User: The target is an Activator of Hsp90 ATPase homologue 1/2-like C-terminal domain-containing protein from Pseudomonadota.

Target sequence: MNVMMKPAGSELILTRDLRAPRERVFAAWTHVEQASAWWVPRDFAPLSCEMDVRPGGAWRRRMRAPDGAVILKHGVYREVVAPERLVFTYITENAAGIVDPETLVSLSFVDLGGGRTRLTLWHSRFETESSRDDHRGGWAGCLERFASFIETD

Starting nanobody, numbered sequentially: QVQLQESGGGLVQAGGSLRLSCAASGRTPSIFAMGWFRKAPGKEREFVAAIILVEDSTYYADSVKGRFAFSRDNAKNTVYLQMNSLKPEDTAVYYCVAMRAPGEDSDSEDDYDYWGQGTQVTVSS

In silico complex, binder last:
Amino acid sequence: MNVMMKPAGSELILTRDLRAPRERVFAAWTHVEQASAWWVPRDFAPLSCEMDVRPGGAWRRRMRAPDGAVILKHGVYREVVAPERLVFTYITENAAGIVDPETLVSLSFVDLGGGRTRLTLWHSRFETESSRDDHRGGWAGCLERFASFIETD
Amino acid sequence: QVQLQESGGGLVQAGGSLRLSCAASGRTPSIFAMGWFRKAPGKEREFVAAIILVEDSTYYADSVKGRFAFSRDNAKNTVYLQMNSLKPEDTAVYYCVAMRAPGEDSDSEDDYDYWGQGTQVTVSS
């Protein structure tokens, strides 16, 4: 039974257990060359990635959807606590220039021992259930690519 | 590891107020949320309140809404629960709790990794 802390439709949670130490998992989210390698939804193409990974620093990602549309995602880092927590704001701008309301992402990196990490992604402040569900789908695809990226020898 | 130390419990007459404190020490930067559970004699442990530290969002059980309020002092790694308009039904041992990562259900005790020793609150009529 899921009892939400906030009104229904306002948040999503995704969790993955990874066969990699916390420091490596955290680096894959915070080093631009590594993030550029995995951080796109399924069937999207990365176009650019910029990241100033410090509190107050901006991030921007441009990507091409399967239909050719260019999507911009961007925000500001709020907390950077290596290797345990990363918090940033998250805004989507579609190809027509429509900007969605600002949302908030918090990542928790929990050491499971034995070179393994539990990554939990909490994404909140969605105004609609539809937007939350769209982002859940996009994140699921991103995290599949992430798992492949991080667990490759 | 995180250690949680409660204080501020005691005996108070109905209608009175108490302020509980919970100081966190150890690896505190990894804490996602803090909160309170309580255990009354003859009852199961129940959720009272929680605060999500990353956004200062607070949540309360229906039985305490409007009477209890969270605040915090980041410099001291301490959260407070102001308890006003206390009733005999609020008599319980109050446990400070913390979680490292969000769970699906913040009012489930299974999602909290760290527990304090408890502090007694007794409300007399």

Model: All structures and binding outcomes here are predictions, with no measurements behind them.

User: After E55D and Y59S, how well does the nanobody bind?

Model: Probably better, so this becomes the template. In CDR2, Glu55 forms salt bridges with target Lys6 and Arg125, whereas the shorter Asp55 only grazes the surface. Tyr59 rests on target Met5 and Lys6, and Ser59 on Met4. Binder Ala101 and Pro102 gain packing on target Thr120 and Ile13, respectively, which may outweigh the lost bridges.

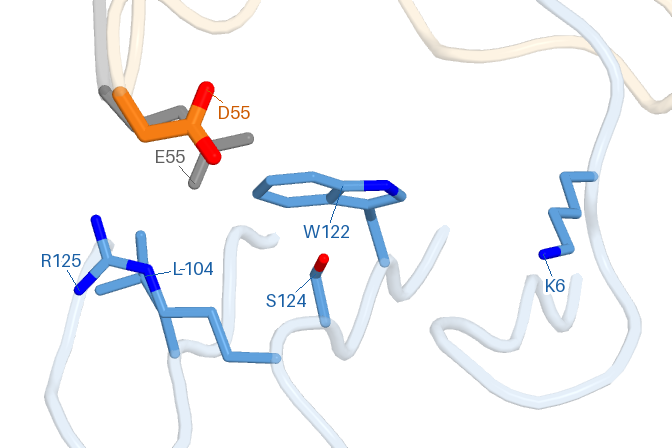
E55D near target Lys6, Trp122 and Arg125, with the old side chain gray, the new orange and the target blue. In every panel, a dashed line is a polar contact in that particular model; the description keeps to bonds found in a majority of the models.

User: Is the template improved by D55E and E104G?

Model: It appears not; predicted binding worsens sharply, and no reliable pose emerges. Binder Asp55 and CDR3's Glu104 hardly contact the target, so contacts don't explain this. Glycine may make the loop too flexible.

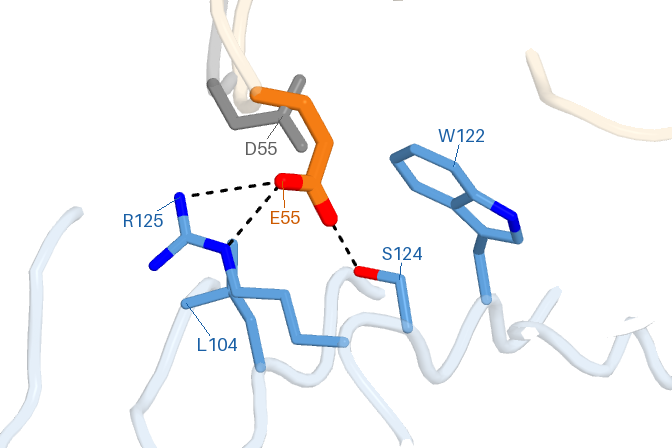
D55E near target Leu104, Trp122 and Arg125.

User: Are P29F and D55N affinity-enhancing, affinity-reducing or neutral?

Model: Strongly affinity-reducing, by prediction, with the placement uncertain. CDR1's Pro29 lies against target Val81 and makes a backbone hydrogen bond to Arg85. Bulky phenylalanine may disturb that fit, though binder Asn55 also removes a charge.

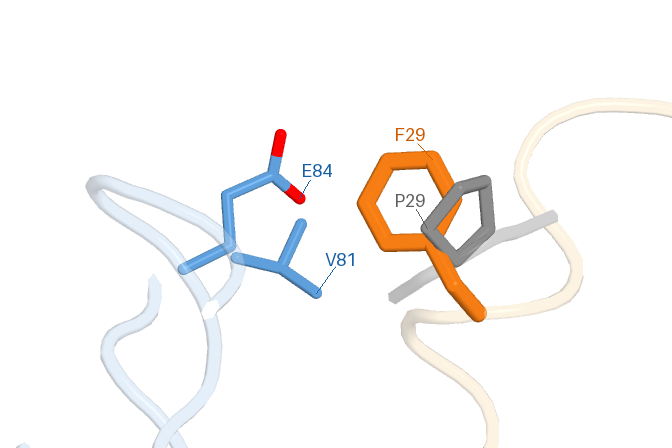
P29F near target Val81 and Glu84.

User: Are I52F, R100G and D107E favourable?

Model: No, they are predicted to be very unfavourable, leaving no trustworthy pose. Binder Ile52 contacts target Met4 and Trp122, and binder Arg100 contacts Val110. A ring could crowd the first site while glycine empties the second. Binder Asp107 has little contact to lose.

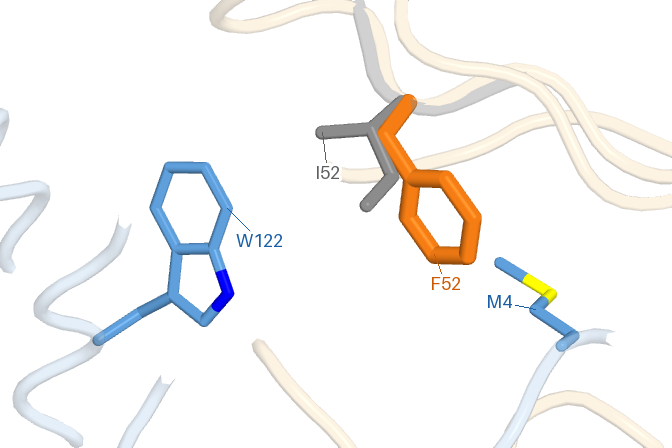
I52F, overlaid on the template's pose, near target Met4 and Trp122.

User: How does it bind after D105N and D107Y?

Model: Probably far better, making this the template. Both CDR3 aspartates merely brush target Asn2 and Met5. In a shifted pose, Asn105 pairs backbone to backbone with target Ile13 and hydrogen-bonds to Arg136. Tyr107 nestles against target Met4, Met5, Glu11 and Ile13, hydrogen-bonding to Glu11 and Trp122. Binder Glu104 also engages target Leu14 and Thr15, although binder Pro102 leaves Trp122. Neutral side chains plausibly suit this greasy patch and its glutamate better than acids do.

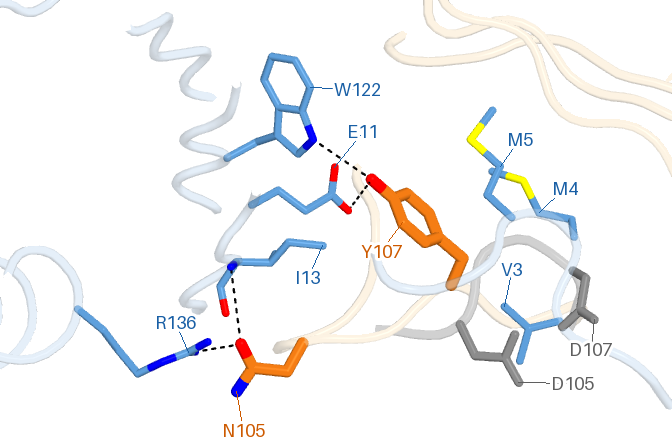
D107Y and D105N, with the old binder overlaid on the new pose, near target Met4, Glu11, Ile13, Trp122 and Arg136.

User: Do F32I, D55I and N105S improve it?

Model: Apparently not; modelled binding is much worse, with no dependable pose. In the template, binder Phe32 and Asp55 both lean on target Trp122. Losing the aromatic ring may weaken that packing, and binder Ser105 may be too short to reach target Arg136.

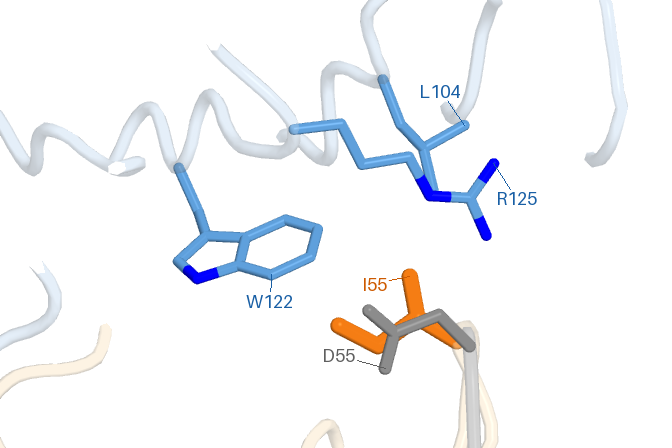
D55I, overlaid on the template's pose, near target Leu104, Trp122 and Arg125.

User: How would you classify R100K, S106R and Y112L?

Model: Affinity-enhancing in the prediction, and all carry forward into the template. In CDR3, Lys100 keeps arginine's backbone hydrogen bond to target Ser108 and its packing on Val110. Arg106, like the serine, makes only glancing contact. Leu112 settles onto target Met4, which tyrosine scarcely reaches. Binder Tyr107 adds backbone pairing with target Met4 and packing on Pro7, while binder Ser108 bonds to target Asn2's backbone. A closer grip on the target's N-terminus may explain the gain, but no substitution can be credited alone.

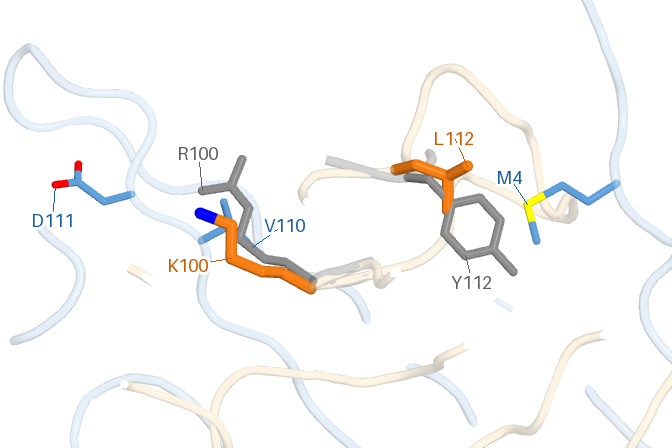
R100K and Y112L near target Met4 and Val110.

User: Is S59T with L112K a favourable change?

Model: No, it looks highly unfavourable, and the computed pose is unreliable. Binder Ser59 touches target Met5, and binder Leu112 touches Met4. Lysine's charge probably suits a methionine poorly, and threonine's extra methyl could crowd its neighbour.

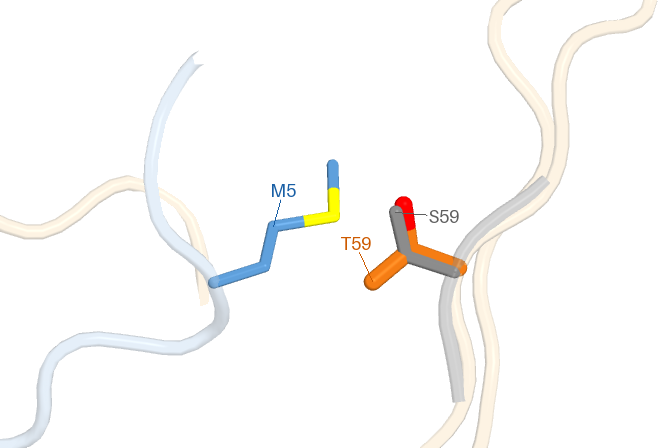
S59T, overlaid on the template's pose, near target Met5.

User: What is binding like after R106G and Y107D?

Model: Probably far weaker, without a convincing pose. Binder Arg106 makes little contact, but Tyr107 is deeply engaged. Aspartate removes its ring and could put a negative charge beside target Glu11, while glycine may loosen the loop.

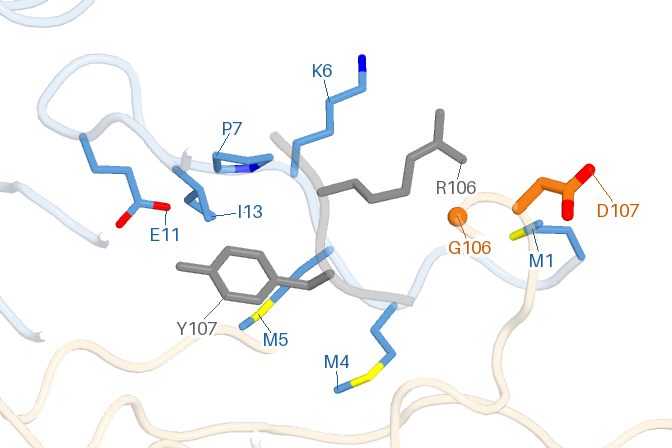
Y107D and R106G, overlaid on the template's pose, near target Met4, Met5, Glu11 and Ile13.

User: Is it improved by R27L and G103A?

Model: It appears not; predicted binding falls steeply and the pose is unresolved. Leucine cannot replace binder Arg27's salt bridge with target Glu84. Binder Gly103 only skims target Ile13 and Thr15, but alanine could restrict the bend of CDR3.

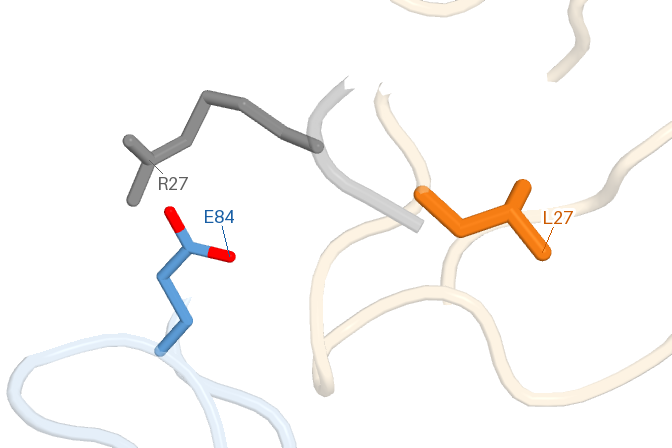
R27L, overlaid on the template's pose, near target Glu84.

User: Which class do F32I and Y107T fall into?

Model: Strongly affinity-reducing, as modelled, with no credible placement. Binder Phe32 lies against target Arg85 and Trp122, and binder Tyr107 hydrogen-bonds to that same tryptophan. Smaller, branched side chains probably cannot fill either ring's space.

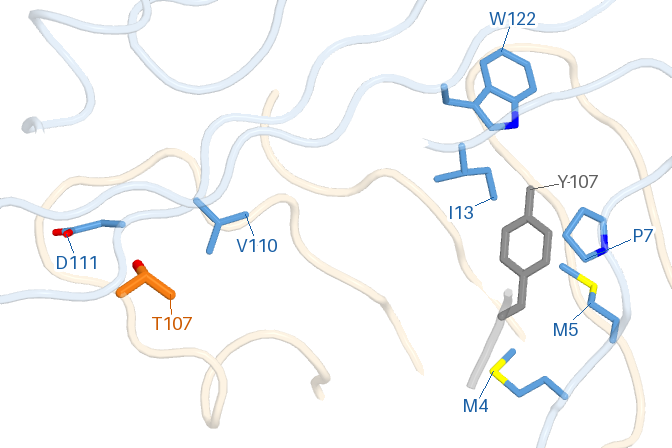
Y107T, overlaid on the template's pose, near target Met4, Met5, Ile13 and Trp122.

User: Would S30G and Y107N be favourable?

Model: No, the prediction is far worse. Binder Gly30 loses serine's backbone hydrogen bond to target Arg85. Asn107 still hydrogen-bonds to target Asn2 and Met4, but gives up tyrosine's contacts with Met5, Pro7, Glu11, Ile13 and Trp122. Binder Pro102 regains Trp122, yet binder Glu104 loses a salt bridge to target Arg16. Polar contacts alone seem a poor replacement for the ring.

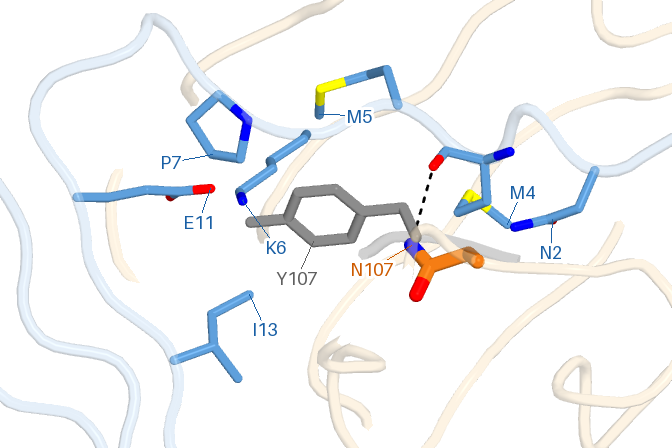
Y107N near target Asn2, Met4, Met5, Glu11 and Ile13.

User: After I31Y and D55I, how well does it bind?

Model: Probably much less well, and its position is uncertain. Binder Ile31 bonds to target Arg85 through its backbone, which a larger side chain might displace. Isoleucine replaces binder Asp55 beside target Trp122, as in an earlier losing trial, but is never tested alone.

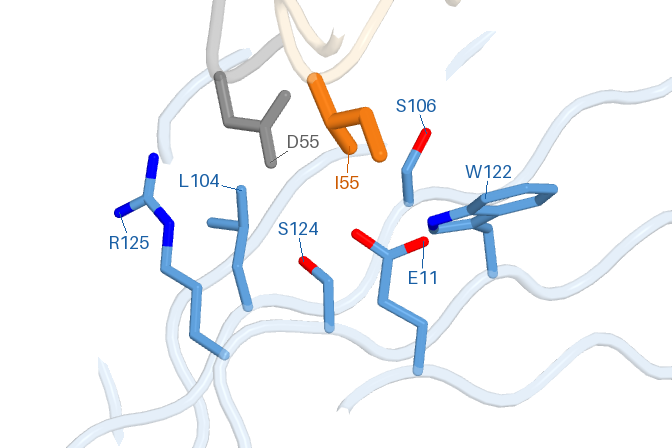
D55I near target Leu104, Trp122 and Arg125.

User: Do S30W, F32Y and N105Y improve the template?

Model: Seemingly not; expected binding drops greatly, with no settled pose. Added bulk may crowd binder Ser30's and Phe32's sites beside target Arg85, or disrupt binder Asn105's bonds to target Ile13 and Arg136.

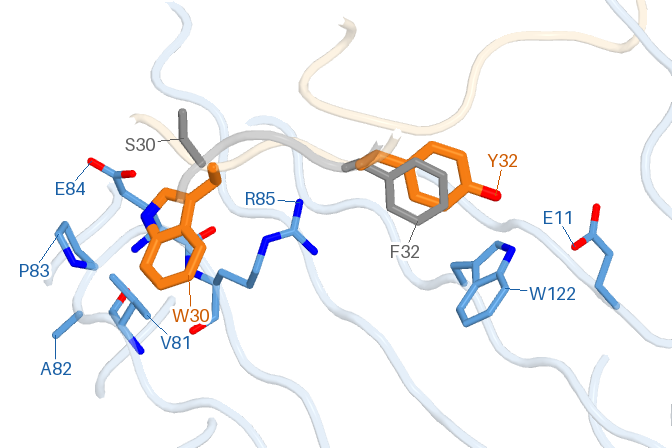
S30W and F32Y, overlaid on the template's pose, near target Glu84, Arg85 and Trp122.

User: Are S30R and V54M enhancing, reducing or neutral?

Model: Predicted to reduce affinity severely, leaving the pose in doubt. Binder Ser30 bonds to target Arg85, which could repel another arginine. Binder Val54 fits against target Val87, Leu104 and Trp122, where methionine may be too long.

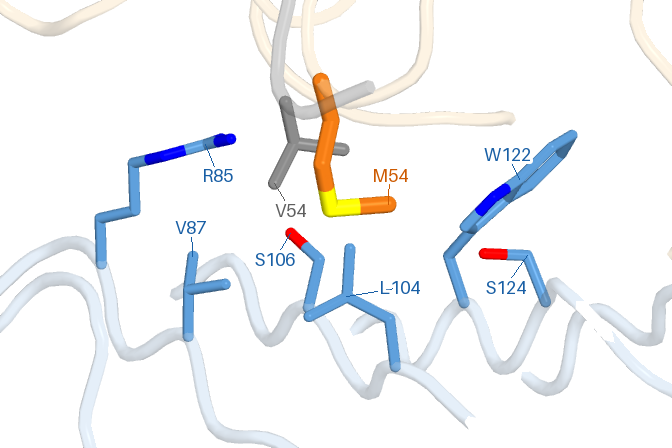
V54M near target Val87, Leu104 and Trp122.

User: Are P102V and Y107W favourable?

Model: No, they are computed to be very unfavourable. Binder Val102 keeps proline's contact with target Ile13 but loses Thr120. Trp107 rests on target Val3 and Met5 without tyrosine's hydrogen bonds, suggesting that aromatic character is not enough. The pose shifts: binder Arg106 gains a salt bridge to target Glu11, but CDR1 loses Arg27's bridge to target Glu84 and Ile31's bond to Arg85.

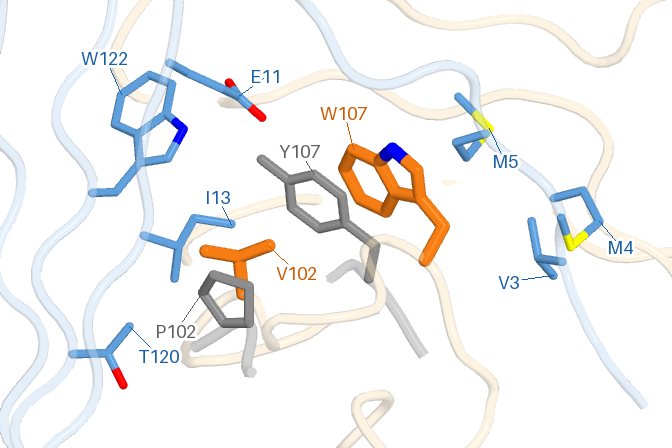
Y107W and P102V near target Val3, Met5, Ile13 and Thr120.

User: Which design is best overall?

Model: The template carrying E55D, Y59S, R100K, D105N, S106R, D107Y and Y112L. It is predicted to bind far better than the start, with a confidently modelled interface.

Its sequence: QVQLQESGGGLVQAGGSLRLSCAASGRTPSIFAMGWFRKAPGKEREFVAAIILVDDSTSYADSVKGRFAFSRDNAKNTVYLQMNSLKPEDTAVYYCVAMKAPGENRYSEDDLDYWGQGTQVTVSS

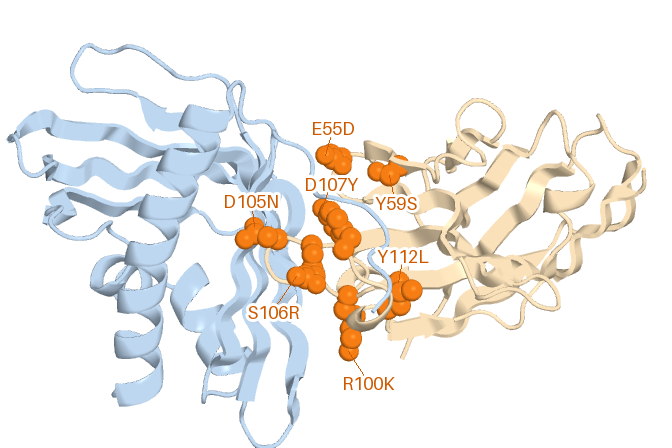
The final complex, with the target pale blue, the binder pale orange and substituted side chains as orange spheres.

User: What does this target want from a binder?

Model: The predictions favour a CDR3 that grips the target's N-terminal region. Tyrosine at binder position 107 supplies both a ring for target Met5, Pro7 and Ile13 and hydrogen bonds to Glu11 and Trp122. Neutral, polar Asn105 reaches target Arg136, acidic Glu104 meets Arg16, and hydrophobic Leu112 joins framework Phe37 and Phe47 around target Met4. Binder Lys100 and Pro102 cover target Val110 and Thr120.

In the other loops, they favour binder Phe32, compact hydrophobic Ile52 and Val54, and short Asp55 around target Trp122, with small Ser59 beside Met5. CDR1 offers positive Arg27 to target Glu84, and backbone bonds from positions 29 to 31 to Arg85.

They argue against replacing binder Tyr107, adding bulk in CDR1, putting charge against the target's methionines, or introducing glycine into CDR3. Because every trial combines substitutions, these preferences for individual positions remain inferences.